# Nanobody design against an Erythrobacter DUF3297 protein

The target was a DUF3297 family protein from Erythrobacter sp. Its site combined a hydrophobic patch, formed largely by strands, with nearby acidic residues, loops and a short helix.

Target sequence: MSEETNPATNSGDVPPDHLSVNPRNSAFDAEVLGRGVGIKFKGRVRTDIEEYSISEGWVRVQAGKTTDRKGQPLTIKLNGPVEAWFEDLGENPPVAKKS

Starting nanobody: QVQLQESGGGLVQPGGSLTLSCAASGYIHRINAMGWFRQAPGKENEGVAAIFVGGGTTTYADSVKGRFTISRDNAKDTVYLRMNSLKPEDTAIYYCASSSGLSRNFPGYNYWGQGTQVTVSS

Predicted starting complex, target first:
């Protein structure tokens, strides 16, 4: 038996460094988004994250009820450590983070 | 804000079929995923099925795979749950929910409907 030759459990199957729900954003990826992505930001699991960059260390969240000139909700960028994992991998998925 | 309205629940015999609908209104551009959840008496809320709006990818609870189908009509901002081969253990209040963020699993859903009752009884 060899754990090194079992790619299903050791593939490092992690979300990309940068991801956005916004189809106009270059980091949009429908296939990745379809798997669901869990986010920990500054040590807390967040469910309101709409965009992140692990390497740059930020997330974007909706800014309350505030809207832009076109009536779309505004977002704000929050700086801090970001960790991400795919939600379709069951317990203890591989985690992407900056080390 | 997003409002979600479920419909299509009811009483059905084991082996029967129902289709649930969920119409979204309000700030619908905030919807990045929609899903169905259910709560049976005395049990915790359970995810049933989800669909990603942008790509149409679907996920299902193991207990409903092969029996339930989630679909979305982008033109009507409506999501459907077609339920076939219903069993008594499917009896529950079914809730439609949507997520504005990256998560497609509970607790990442931040808008919820009021629920529709499905009862499977002989």
């Amino acid at each position: 038996m060899s754990e090194e030759t079992n790619p299903a459990t050791n593939s490092g199957d992690v979300p990309p460094d940068h991801l956005s729900v916004n189809p106009r954003n270059s980091a949009f990826d429908a296939e990745v988004l379809g798997r669901g992505v869990g986010i920990k930001f500054k040590g807390r699991v967040r469910t309101d994250i709409e965009e992140y960059s692990i390497s740059e260390g930020w997330v974007r969240v909706q800014a309350g009820k505030t809207t832009d000139r076109k009536g779309q909700p505004l977002t704000i960028k929050l700086n801090g450590p970001v960790e991400a994992w795919f939600e379709d991998l069951g317990e203890n998925p591989p985690v992407a983070k900056k080390s | 804000q997003v409002q979600l309205q479920e419909s299509g629940g009811g009483l059905v015999q084991p082996g029967g079929s129902l289709t649930l609908s969920c119409a979204a209104s309000g700030y619908i551009h905030r919807i990045n995923a929609m899903g169905w959840f259910r709560q049976a008496p005395g049990k915790e809320n359970e995810g049933v099925a989800a669909i990603f709006v942008g790509g149409g990818t679907t996920t299902y609870a193991d207990s409903v795979k092969g029996r339930f189908t989630i679909s979305r009509d982008n033109a009507k901002d409506t999501v459907y749950l077609r339920m076939n081969s219903l069993k008594p253990e499917d009896t529950a209040i079914y809730y439609c929910a949507s997520s504005s963020g990256l998560s497609r699993n509970f607790p990442g859903y931040n808008y919820w409907g009021q629920g529709t009752q499905v009862t499977v009884s002989s």

Numbering is sequential along each chain, with no antibody scheme. All structures and binding outcomes here were computed, and none was checked by experiment. Each step applied swaps to the reference, meaning the best nanobody so far.

## 1. Asn32Phe and Ser103Lys

Asn32 in CDR1 rested on target Val21, and Ser103 in CDR3 hydrogen-bonded to target Glu87. From what the model said, the pair likely diminished binding greatly. No reliable pose emerged, and both were dropped. Lysine may have been too long to replace serine's bond, despite its complementary charge.

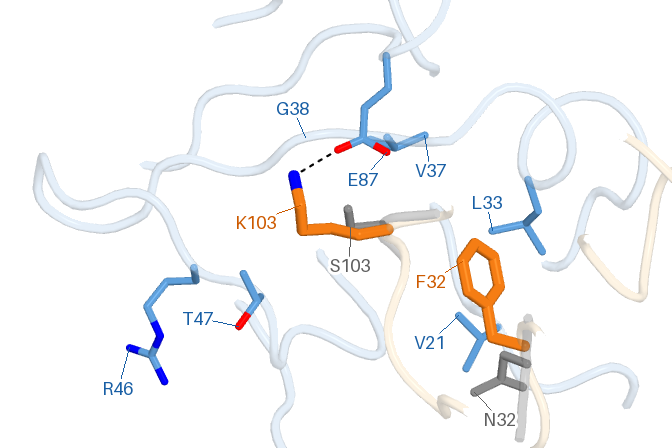
Ser103Lys and Asn32Phe near target Glu87 and Val21, with old side chains gray, new ones orange and target residues blue. Each close-up shows one of several predicted models, with close polar atoms joined by dashes; the discussion ignores those that don't recur across predictions.

## 2. Gly108Leu

Gly108 in CDR3 grazed target Thr47. Given leucine there, the model expected essentially unaltered binding, so the reference stood. Leu108 met target Asp48, probably an unrewarding partner for a hydrocarbon side chain.

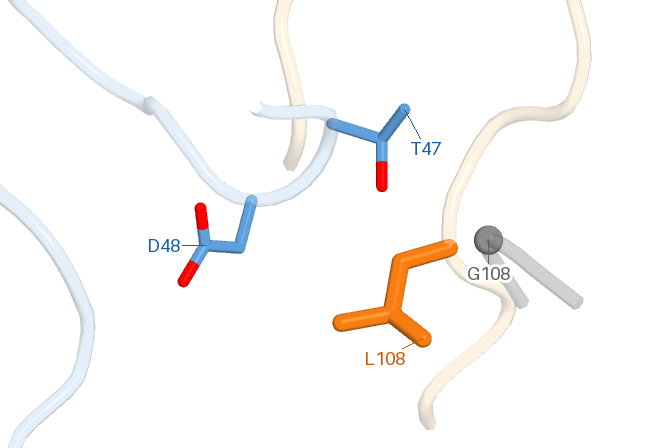
Gly108Leu beside target Thr47 and Asp48, with the old binder overlaid on the new pose.

## 3. Tyr27Glu and Arg30Ile

In CDR1, Tyr27 brushed target Gly71 and Arg30 formed a salt bridge with target Glu50. The predicted effect on binding was detrimental, and both were discarded. The pose became uncertain; adding negative charge while removing positive charge may have suited this acidic site poorly.

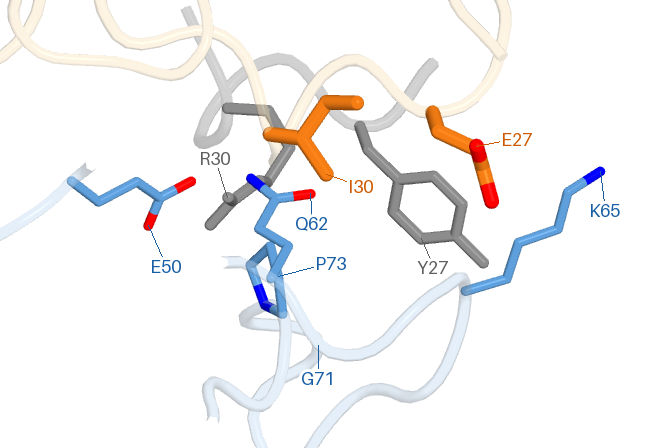
Arg30Ile and Tyr27Glu near target Glu50, Gly71 and Pro73.

## 4. Asn32Pro and Thr59Ala

Asn32 lay against target Val21, while Thr59 in CDR2 had no lasting contact. The model indicated that these swaps likely weakened binding, and neither was kept. No dependable pose resulted, possibly because proline constrained CDR1.

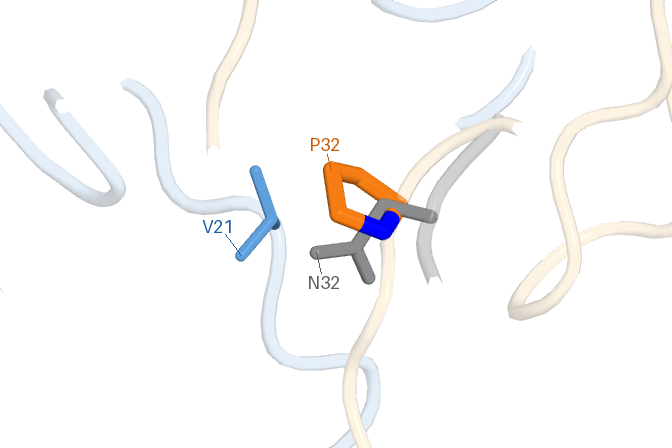
Asn32Pro beside target Val21.

## 5. His29Tyr and Asn32Phe

His29 in CDR1 skimmed target Gln72, and Asn32 touched target Val21. Given both swaps, expected binding was about the same, leaving the reference in place. Tyr29 hydrogen-bonded to target Gln72, and Phe32 covered target Val21 and Leu33. Phenylalanine's tolerance here cast suspicion on Lys103 in step 1.

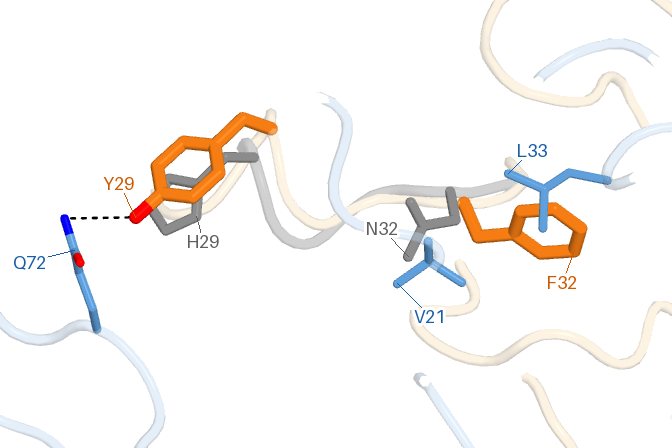
His29Tyr and Asn32Phe near target Gln72, Val21 and Leu33, with the old binder overlaid on the new pose.

## 6. Leu102Lys and Gly108Arg

Leu102 in CDR3 nestled among target Leu19, Val21, Ile39, Ile49, Glu50 and Tyr52, with backbone hydrogen bonds to target Val37 and Ile49. Gly108 was peripheral, near target Thr47. The predicted effect was strongly detrimental, and both were dropped. The model found no convincing pose, plausibly because burying lysine's charge in this hydrophobic pocket was costly.

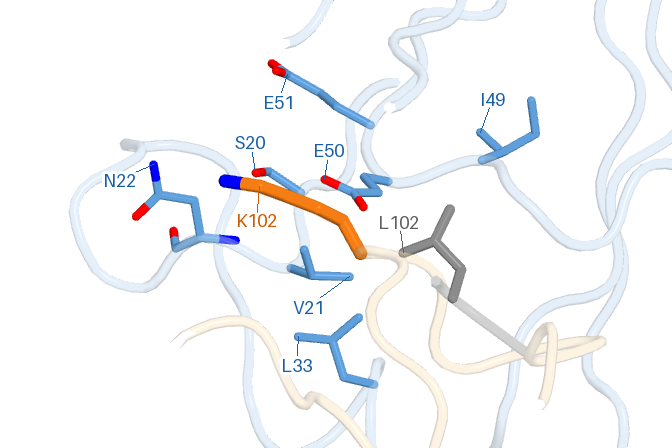
Leu102Lys near target Val21, Leu33 and Ile49, with the variant overlaid on the earlier pose.

## 7. Arg30Asn and Leu102Ile

Arg30 paired with target Glu50, and Leu102 filled the pocket. According to the model, these swaps likely enhanced binding, and the variant became the reference. Ile102 kept the backbone bonds and added packing against target Leu33 and Val37. Asn30 made only glancing contacts, so the salt bridge appeared dispensable, though neither swap could be credited alone.

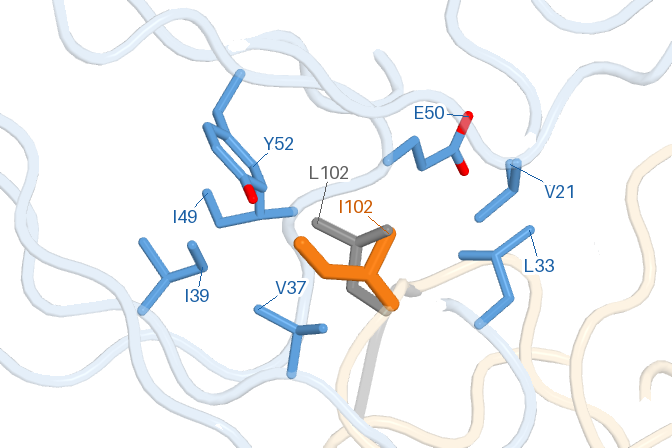
Leu102Ile among target Leu33, Val37, Ile39 and Tyr52.

## 8. Tyr27Ile, Gly54Lys, Gly101Gln and Asn110Gln

Tyr27 now lay on target Gln72 and Pro73. Gly54 in CDR2 grazed target Ala30; in CDR3, Gly101 skimmed target Val21, Ile49 and Glu50, and Asn110 brushed target Gln62. Given these swaps, the model expected greatly diminished binding, and all were discarded. Without a reliable pose, losing the aromatic ring and crowding the pocket's edge were only possible explanations.

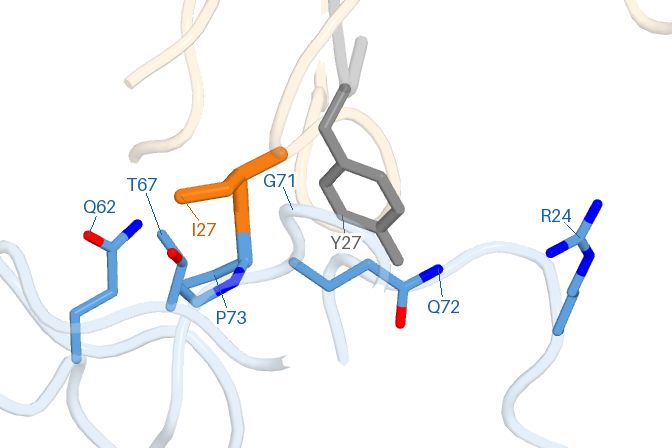
Tyr27Ile near target Gln72 and Pro73.

## 9. Ser100Asn and Pro107Ser

In CDR3, Ser100 hydrogen-bonded to target Glu50 and Gln62, while Pro107 scarcely reached target Thr47. The computed effect on binding was favorable, and both were carried forward. Asn100 rested against target Glu50 without those bonds. Ser107 hydrogen-bonded to target Thr47, which binder Asn105 also met while losing its bond to target Glu87. Polar contacts around that threonine may have outweighed the losses.

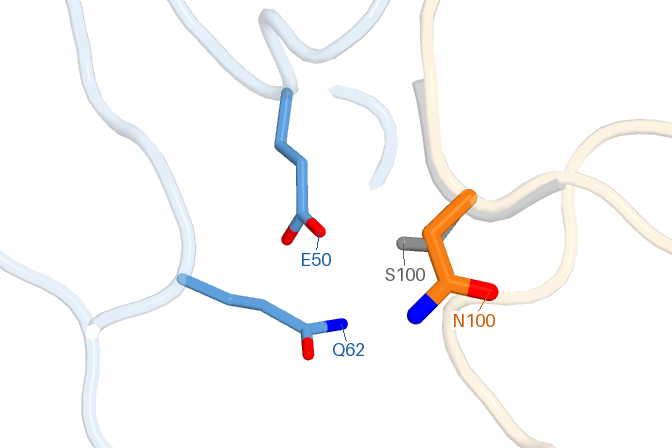
Ser100Asn beside target Glu50 and Gln62.

## 10. Gly54His and Ile102Lys

Gly54 sat at the edge of target Ala30, and Ile102 occupied the pocket. From what the model said, the pair likely weakened binding severely, so the reference stood. As in step 6, no trustworthy pose emerged, again suggesting that the pocket rejected charge.

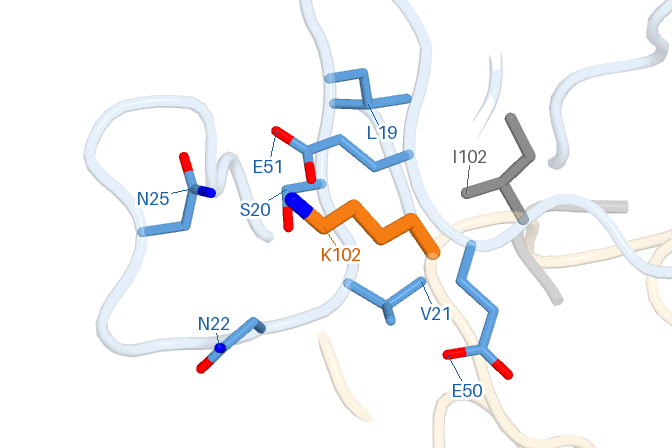
Ile102Lys near target Leu19, Val21 and Glu50, with the variant overlaid on the earlier pose.

## 11. Tyr27Gln, Gly54Arg, Gly55Ala and Ser103Ala

Tyr27 covered target Gln72 and Pro73, and both CDR2 glycines grazed target Ala30. Ser103 touched target Thr47 and bonded to target Glu87. Given these swaps, expected binding was much poorer, and none was kept. Arg54 reached target Pro23 and Phe28, and Ala55 met target Ala30. However, Gln27 made only faint contact and Ala103 lacked the hydroxyl for target Glu87, losses that may have dominated.

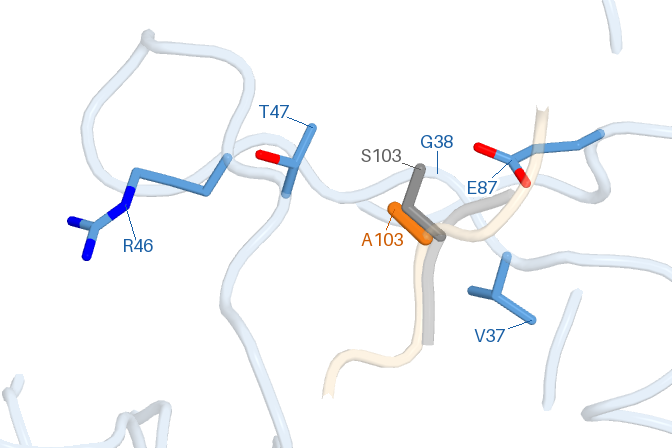
Ser103Ala near target Val37, Thr47 and Glu87.

## 12. Ile102Leu

Ile102's pocket contacts included target Leu33 and Val37. The predicted effect of restoring leucine was favorable, giving a new reference. Leu102 gave up that packing, reached target Val21 and Glu51, and retained the backbone bonds. The contacts did not clearly explain the gain, but it suggested that isoleucine was not inherently superior in step 7.

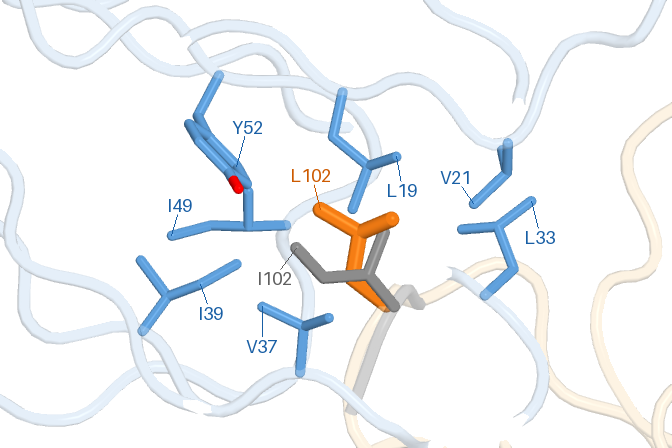
Ile102Leu among target Leu19, Val21, Ile49 and Tyr52.

## 13. Asn100Ser, Gly101Ser, Asn105Gly and Ser107Ala

Asn100 touched target Glu50, and Gly101 skimmed target Val21, Thr47 and Ile49. Asn105 leaned on target Thr47, and Ser107 hydrogen-bonded to it. The model indicated that this set likely diminished binding, and it was dropped. Ser100 regained its earlier bonds and Ser101 bonded to target Thr47's backbone. Yet Gly105 lost contact, Ala107 could only pack, and binder Ser103 released target Glu87, so a weakened polar network was a plausible cause.

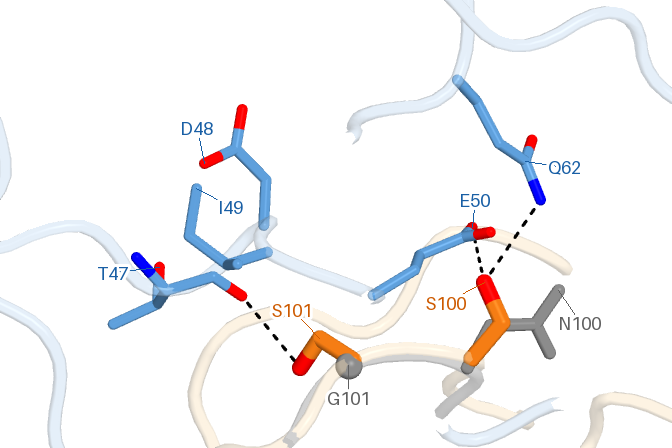
Asn100Ser and Gly101Ser near target Thr47, Glu50 and Gln62.

## 14. His29Leu, Gly55Thr, Thr57Arg and Gly101Ser

His29, Gly55 and Gly101 lightly touched target Pro23, Ala30 and the pocket's edge, respectively. Thr57 in CDR2 rested on target Gly34. Given these swaps, the model expected improved binding, and all entered the reference. Leu29 packed against target Pro23 and Arg24, Thr55 met target Ala30 and Glu31, and Arg57 only brushed target Gly34 and Arg35. Ser101 again bonded to target Thr47's backbone. Firming up loose contacts probably helped, this time with Asn105 and Ser107 retained.

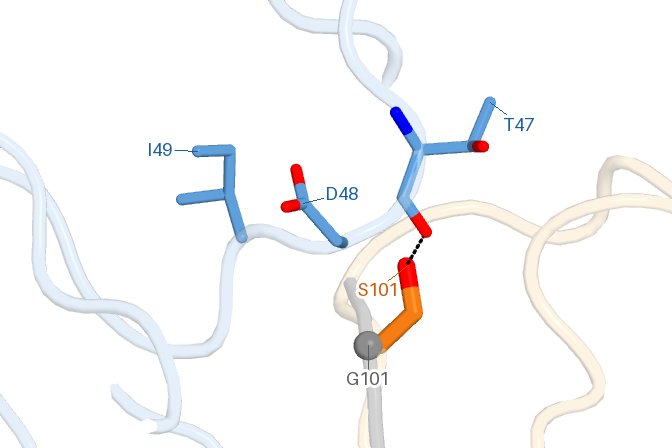
Gly101Ser beside target Thr47, Asp48 and Ile49.

## 15. Gly54His and Leu102Ile

Gly54 still grazed target Ala30, and Leu102 held the pocket. The computed effect was favorable, and both were adopted. His54 lay against target Phe28 and Ala30, while Ile102 recovered packing with target Leu33 and Val37. Since leucine had prevailed in step 12, the histidine ring may have supplied the gain, although it was not tested alone.

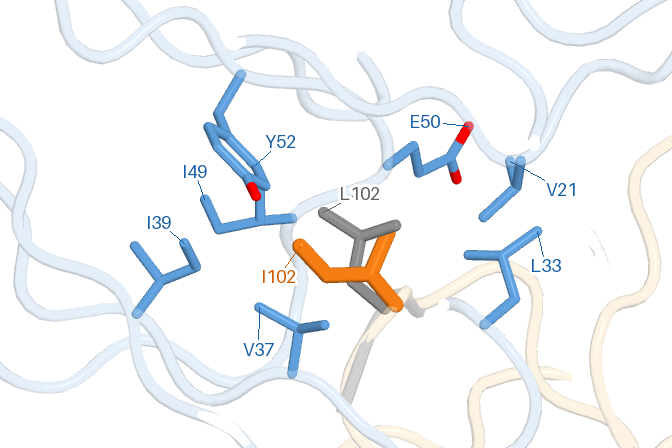
Leu102Ile among target Val21, Leu33, Val37 and Ile49.

## 16. Leu29Tyr and Ile102Leu

Leu29 rested on target Pro23 and Arg24, with Ile102 in the pocket. From what the model said, the pair likely had little effect on binding, so the reference stood. Tyr29 only skimmed target Pro23, Leu102 resumed its earlier contacts, and binder Ser103 gained a backbone bond to target Val37. Small gains and losses may have cancelled.

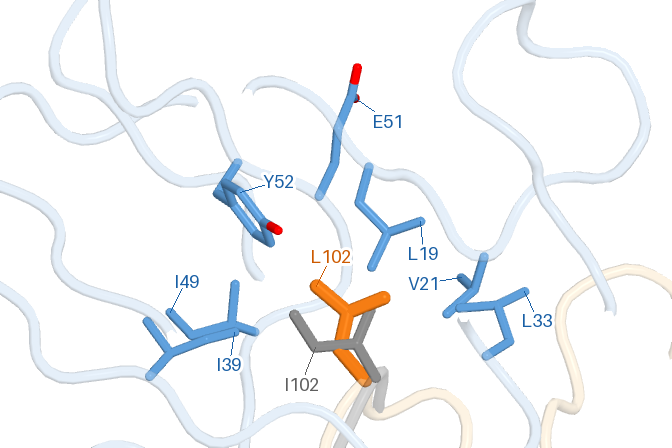
Ile102Leu among target Leu19, Val21, Glu51 and Tyr52.

## 17. Phe52Val and Phe106Trp

Phe52 in CDR2 lay on target Gly34, while Phe106 in CDR3 had no persistent contact. Given both swaps, the model expected improved binding, and they were kept. Val52 still touched target Gly34, whose backbone gained a hydrogen bond from binder Arg104. Trp106 stayed off the target. The contacts explained little, and the benefit may have come through loop shape.

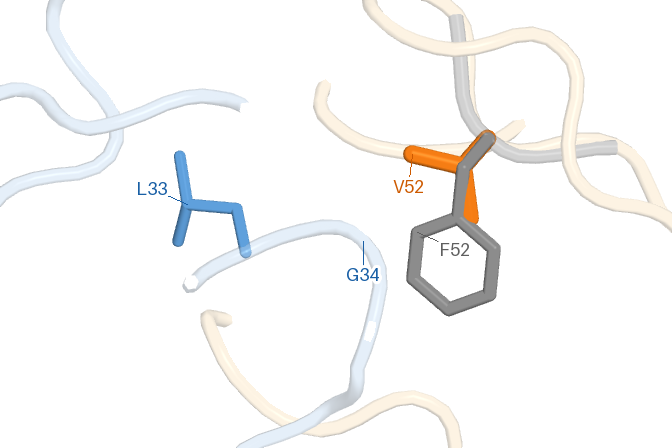
Phe52Val beside target Leu33 and Gly34.

## What the predictions favored

Step 17 gave the best design, with a confidently modelled interface and far better predicted binding than the start.

Final nanobody: QVQLQESGGGLVQPGGSLTLSCAASGYILNINAMGWFRQAPGKENEGVAAIVVHTGRTTYADSVKGRFTISRDNAKDTVYLRMNSLKPEDTAIYYCASSNSISRNWSGYNYWGQGTQVTVSS

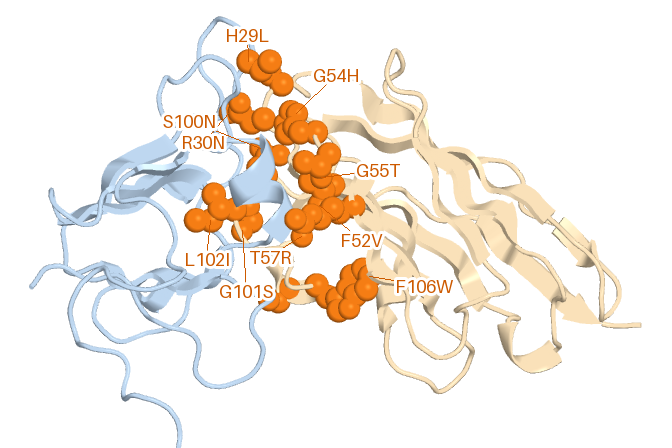
The final complex, with the target pale blue, the binder pale orange and side chains differing from the start as orange spheres.

The predictions favored leucine or isoleucine at binder position 102, filling the hydrophobic pocket and pairing with the backbone of target Val37 and Ile49. Around it, they favored small polar side chains: binder Ser101, Asn105 and Ser107 at target Thr47, and Ser103 at target Glu87. Binder Arg104 bridged target Gly34 and Glu87.

Farther out, the best design placed aromatic Tyr27 on target Gln72 and Pro73, Leu29 on target Pro23 and Arg24, and His54 on target Phe28. Its Thr55 met target Ala30, and Arg57 formed a salt bridge with target Asp88.

Most swaps came in groups, so individual preferences remained inferences. The predictions argued most clearly against lysine at binder position 102, and also against replacing Tyr27 with a nonaromatic residue or removing Ser103's hydroxyl.